This site on a phage tail assembly protein from Oligoflexus sp. poses a mixed chemical problem. Its helices present aromatic and aliphatic side chains among charged ones, so a binder has to cover greasy surface without stranding charges away from water. All structures and outcomes here were predicted computationally, and none was tested at the bench.

Target sequence: MEIKLKWPFEHEGTRYESIKVPDYIQVGHRRIYAKSKDLEKEDAGITLCAALCEIPEAAFDRLSLDDFEKLTGAVRDLFNSAGQKKQKSQPKKETSRGS

Starting 80-residue minibinder: SNSLSASIAEQGARLVLDLAKVIIIQYLQEGDEDEAREVVKDAKKFVRKLGSKELAEAFRRDVKAILKENGSDIDYDEVQ

Predicted structure:
Amino acid sequence: MEIKLKWPFEHEGTRYESIKVPDYIQVGHRRIYAKSKDLEKEDAGITLCAALCEIPEAAFDRLSLDDFEKLTGAVRDLFNSAGQKKQKSQPKKETSRGS
Amino acid sequence: SNSLSASIAEQGARLVLDLAKVIIIQYLQEGDEDEAREVVKDAKKFVRKLGSKELAEAFRRDVKAILKENGSDIDYDEVQ
């Protein structure tokens, strides 16, 4: 999933116009949690998001607040969908209602 | 130290807790009860550092539900 930035920025010669959020949680993403849980609350979310999206933390500091909130919303949606869909293998579109 | 900075920290902390819940579910579904217990232990330590009783109570409620729904014998309140 790609998040288009309202306020693009440059960092160390790279221009960031969008940020890619993974479509699903991989085994390697467990290490991101392990790293983030040991940080102070002020840093933990930034480290988590930067690692998940594979961008440098220093570049992440240049995000606008609007784009930060858009990105964290998308990451939260990713985590919520991962927690729900792992419980069930079948689609919830199964409707046996006789109306 | 302003309210905006506190909001950013809170949003980030919620994401860490949300990821912890995903990982707990994954380990439980894989049958890795010891690994799930370790994630619960680490997450409890993290949430205590946040200093938010609201987040701590919400996280406790959510994880207890996850453990029950996945048939785990892990007792959240017993994990240290």

## Variant 1: A43S

Binder A43, in helix 2, hydrogen-bonded to target Y33 through its backbone. With serine there, the variant scored above the start and became the current lead. The hydroxyl added its own hydrogen bond to Y33, a plausible source of the gain.

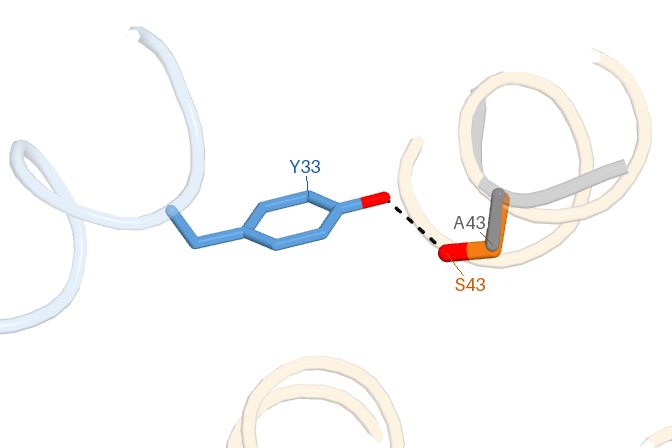
A43S beside target Y33, with the old side chain gray, the new one orange and target residues blue. In every panel, a dashed line is a polar contact in that particular model; the description keeps to bonds found in a majority of the models.

## Variant 2: L19R, L50K

L19 in binder helix 1 lay against target Y33, L48 and F79, and L50 in helix 2 against target K41. Making both basic was strongly disfavored by the calculation. No reliable binding mode emerged. Either a buried arginine or a lysine beside K41 could have been responsible.

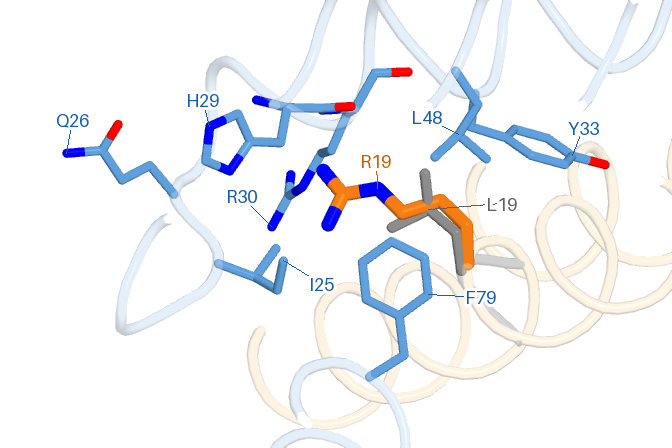
L19R laid onto the earlier pose, among target Y33, L48 and F79.

## Variant 3: L15F

Binder L15, in helix 1, touched target T72, V75, R76 and F79. Phenylalanine was predicted to bind worse. Although the ring also reached target L48 and C49, binder V22, I25 and S43 lost contacts, suggesting that its bulk disturbed the fit elsewhere.

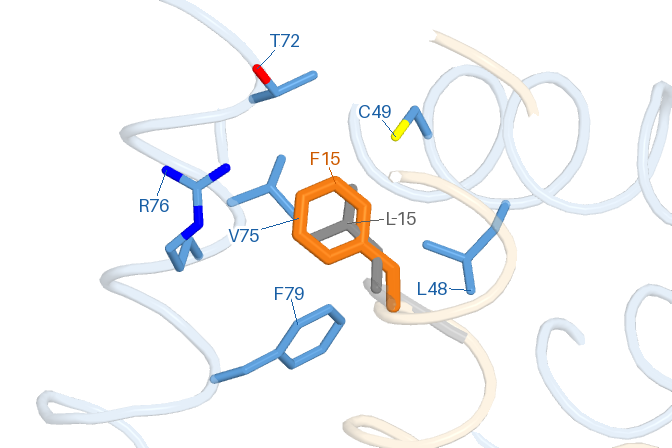
L15F with target L48, C49, T72, V75, R76 and F79.

## Variant 4: D18W, I23A

In binder helix 1, D18 formed a salt bridge with target R76 and touched F79, while I23 rested on target R30 and Y33. The variant scored far below the current lead and could not be placed with confidence. Losing either the charge pair or the isoleucine's packing might explain this.

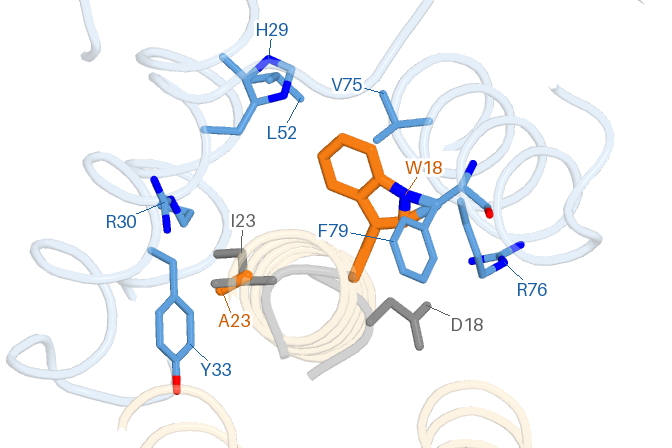
D18W and I23A with target R30, Y33, R76 and F79.

## Variant 5: Q11R, K49R

Binder Q11 (helix 1) hydrogen-bonded to target E69 and T72, and binder K49 (helix 2) to the backbone of target L39. The calculation favored the pair, and both were carried forward. R11 kept the T72 bond and lay along target F68, E69 and T72, while R49 also bonded to the target backbone at K37. Arginine's reach may have helped at either position.

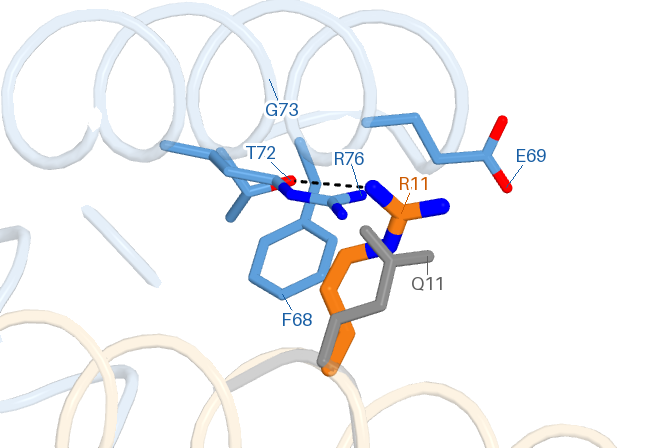
Q11R with target F68, E69 and T72.

## Variant 6: V16A, D42N, K68E

Binder V16 (helix 1) nestled among target Y33, A44 and L48, binder D42 (helix 2) paired with target K37, and binder K68 (helix 3) had no lasting partner. Together the swaps were predicted to be very harmful. The binder shifted, A16 only grazed the target, and N42 touched K37 without a salt bridge. Both losses probably mattered.

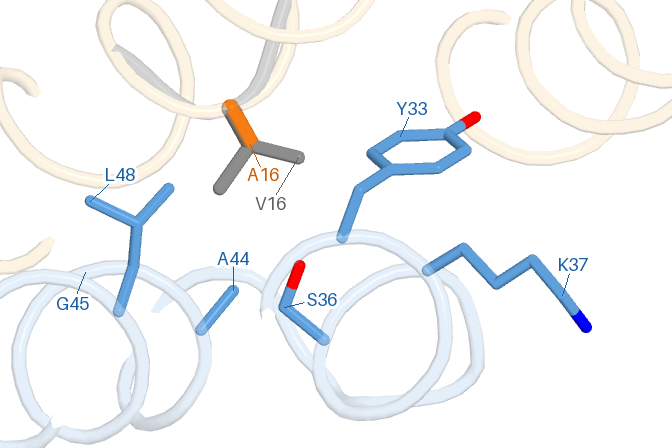
V16A with target Y33, A44 and L48.

## Variant 7: R11M, F46W, D73Y

Binder R11 contacted target F68, E69 and T72, binder F46 (helix 2) covered target K37 and A44, and D73, in a binder loop, made no steady contact. This variant fell far below the current lead. M11 retained only E69, while W46 bonded to the target backbone at K37 and L39 but left A44. The new bonds apparently could not repay the lost packing.

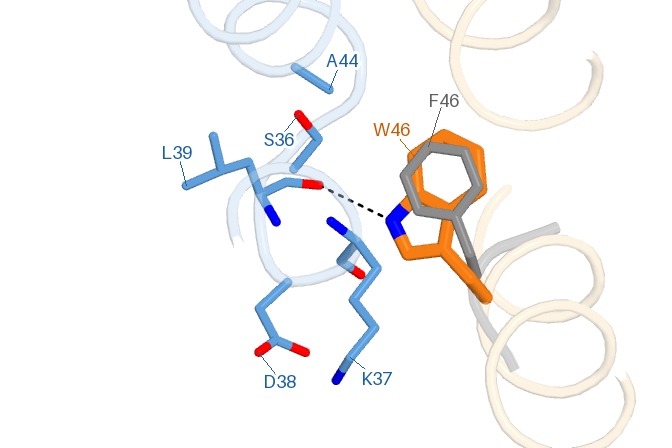
F46W with target K37, L39 and A44.

## Variant 8: L19Y, D75H

Binder L19 sat against target Y33, L48 and F79, whereas D75, in a binder loop, had no regular partner. The variant was predicted to bind much worse. Y19 additionally touched target I25 and H29 and bonded to the backbone of H29 and R30, but binder R11 lost target T72. These contacts do not readily explain so large a drop.

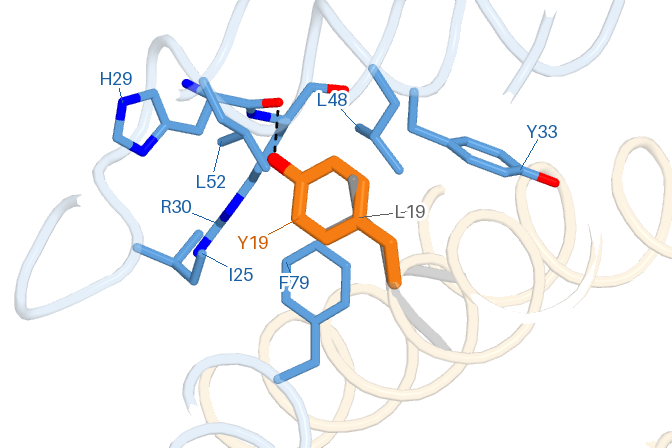
L19Y with target I25, H29, R30, Y33, L48 and F79.

## Variant 9: S43D, D73E

Binder S43 now held target Y33 through its backbone alone, and binder D73 remained unengaged. The calculation heavily disfavored these swaps. D43 still touched and hydrogen-bonded to Y33, so the cause was unclear, though partly burying a carboxylate may have been costly.

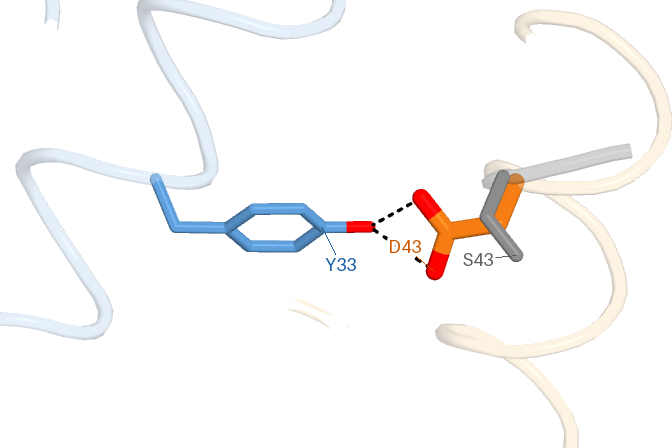
S43D beside target Y33.

## Variant 10: L4K, L15P, Q26E

L4, in a binder loop, touched target L65. In binder helix 1, L15 met target T72, V75, R76 and F79, and Q26 hydrogen-bonded to target R30. The combination was predicted to bind better and became the current lead.

In a shifted pose, K4 let go of the target and P15 kept only R76. E26 formed salt bridges with target R30 and K86 and a hydrogen bond to H29. Placing an acid between basic residues is an appealing explanation, but proline, which tends to distort helices, may also have reseated the binder.

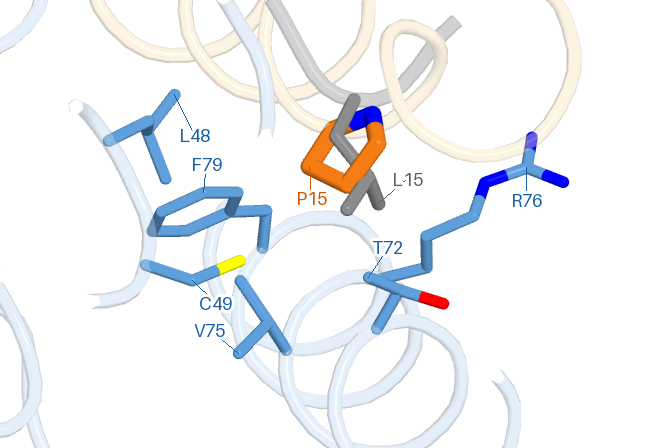
L15P with target T72, V75, R76 and F79.

## Variant 11: I8P, R14I

In binder helix 1, I8 leaned on target L65, and R14 held its positive charge close to target R76. The swaps were predicted to be helpful, and both were kept. P8 only brushed target L65 and E69, I14 lay against R76, and binder A13 gained target K41. Relief of charge repulsion seems likely, although neither swap was tried alone.

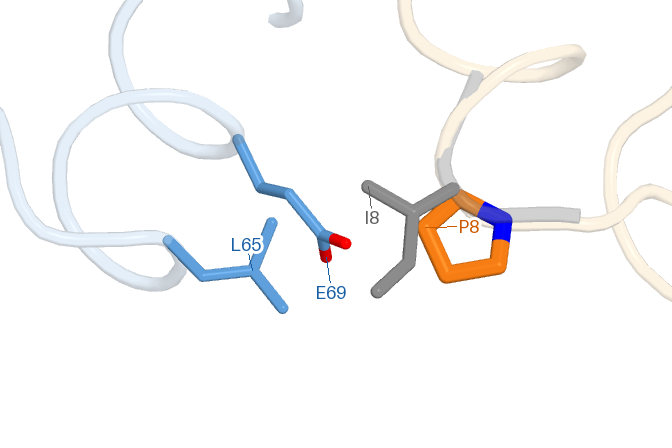
I8P with target L65 and E69.

## Variant 12: P8I, P15L, E26Q

These swaps restored starting residues. Binder P8 skimmed the target, P15 now touched target L48, T72 and R76, and E26 bridged target R30 and K86. The reversion scored far below the current lead. I8 regained target L65 and F68 and L15 regained target V75, but Q26 held only R30, without a salt bridge. Binder E10 and R11 also lost their salt bridges, so the recovered packing may have been outweighed by lost charge pairing.

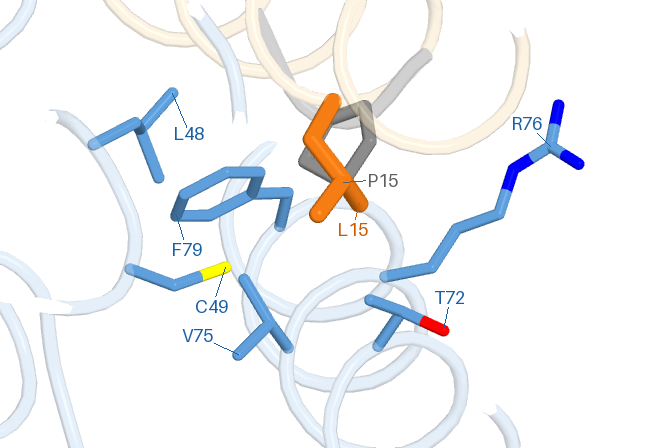
P15L with target L48, T72, V75 and R76.

## Variant 13: I24R, L50V

Binder I24 (helix 1) had no persistent target contact, while L50 touched target K41 and made a backbone hydrogen bond with it. Predicted binding was much worse, and no dependable pose was found. Arginine may have upset the binder's own packing, or valine may have been too short for K41.

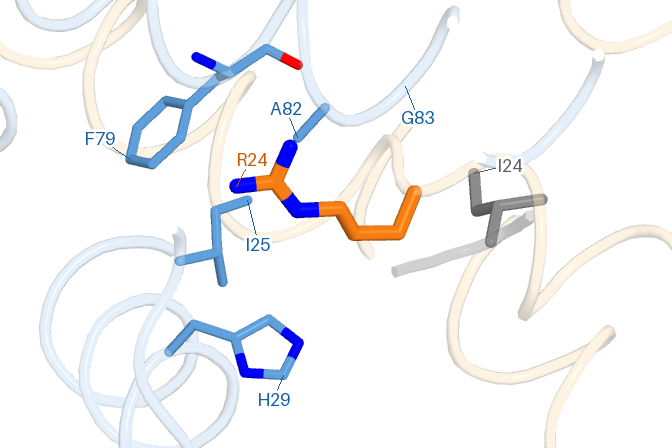
I24R laid onto the earlier pose, with target I25, H29 and F79.

## Variant 14: Q29N, F46A

Binder Q29 (helix 1) bonded to the backbone of target K86, and binder F46 covered target K37 and A44. Shortening both was predicted to be severely harmful. The binder's placement became uncertain, perhaps because removing the ring left helix 2 poorly supported, though N29 may have contributed.

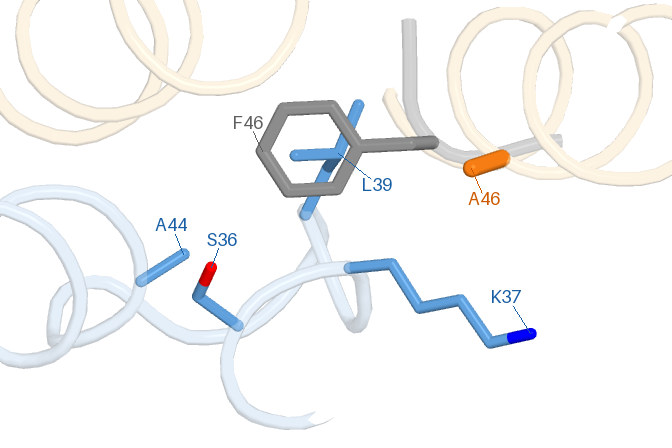
F46A with target K37 and A44.

## Variant 15: E26L

Binder E26 engaged target H29, R30 and K86. This single swap scored far below the current lead, leaving no trustworthy pose. Leucine offers neither charge nor side-chain hydrogen bonds, which supports the idea that glutamate anchored the binder at this basic patch.

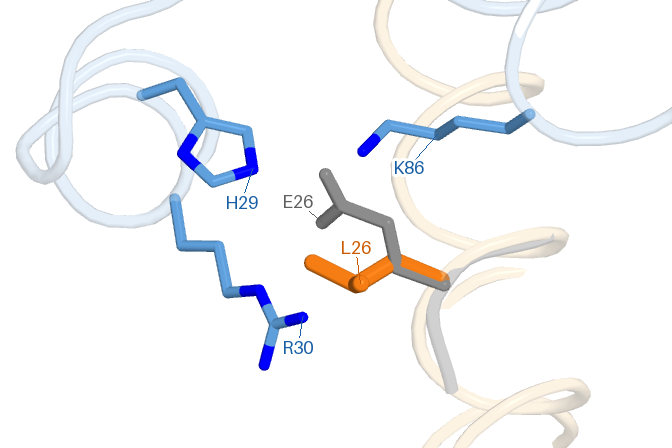
E26L laid onto the earlier pose, with target H29, R30 and K86.

## Variant 16: F46M

The ring of binder F46 spanned target K37 and A44. Methionine alone was strongly disfavored by the calculation. It kept K37 but missed A44, and binder A9 and P15 lost contacts too. Tryptophan had also missed A44, suggesting that this spot depends on shape as well as hydrophobicity.

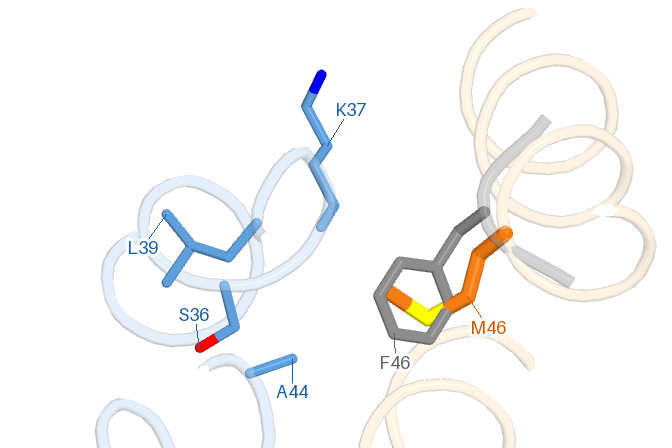
F46M with target K37 and A44.

## Variant 17: P15I, I23V

Binder P15 rested on target L48, T72 and R76, and binder I23 on target H29, R30 and Y33. The variant was predicted to bind far worse. I15 added target V75 and F79, whereas V23 retained only R30. Lost packing at 23, lost proline geometry at 15, or both could account for it.

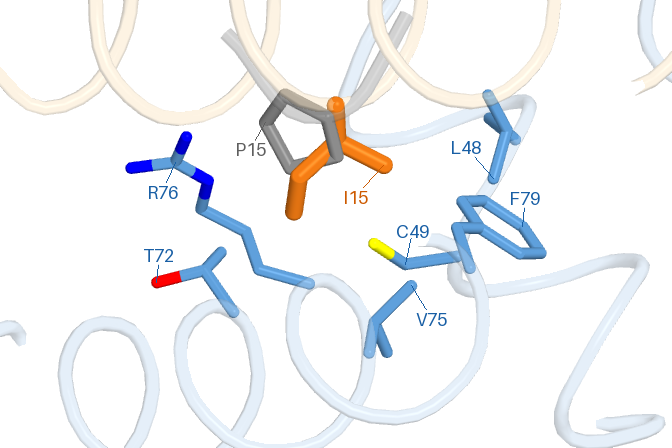
P15I with target L48, T72, V75, R76 and F79.

## Variant 18: V16L, Q29T

Binder V16 fitted among target Y33, S36, A44 and L48, and binder Q29 reached the backbone of target K86. The pair scored below the current lead. L16 lost A44, T29 gave up the hydrogen bond and just grazed target Q90, and binder S43 and F46 lost contacts. The larger leucine may have nudged helix 2 away.

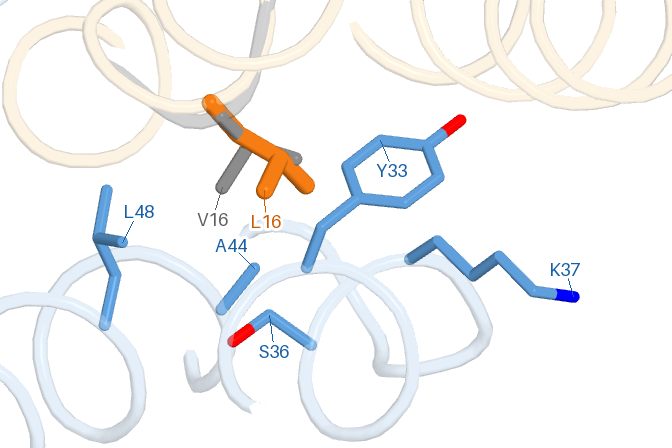
V16L with target Y33, S36, A44 and L48.

## The resulting design

Variant 11 was the best overall and scored far above the start, with a confidently predicted interface. It carried L4K, I8P, Q11R, R14I, L15P, Q26E, A43S and K49R.

Final sequence: SNSKSASPAERGAIPVLDLAKVIIIEYLQEGDEDEAREVVKDSKKFVRRLGSKELAEAFRRDVKAILKENGSDIDYDEVQ

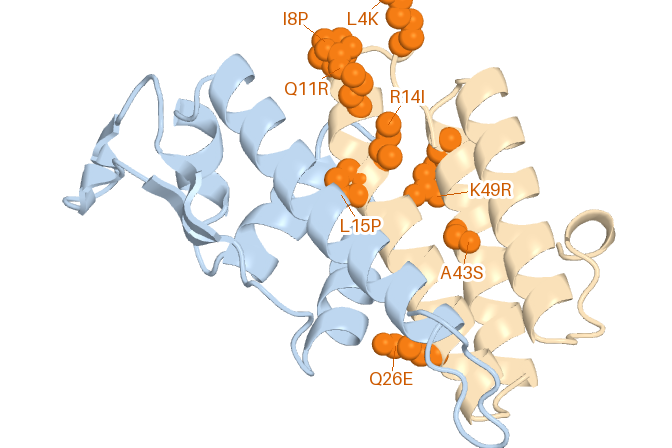
The final complex, with the target pale blue, the binder pale orange and side chains that differ from the start as orange spheres.

## What this target wants

The predictions favored a closely fitted hydrophobic center: binder V16, L19 and I23 around target Y33, phenylalanine at binder 46 over target K37 and A44, and a small, neutral serine at binder 43. Around it they favored complementary charge, especially binder E26 between target R30 and K86, with binder D18 and D42 facing target R76 and K37. Binder arginines at 11 and 49, an uncharged residue at 14 and prolines at 8 and 15 were favored as parts of combinations.

The calculations argued against adding charge to the center, trimming its side chains or making binder position 26 hydrophobic, although much of that evidence came from combined swaps. They also disfavored variants with aromatic rings at binder 15 or 19, even though those rings touched more of the target.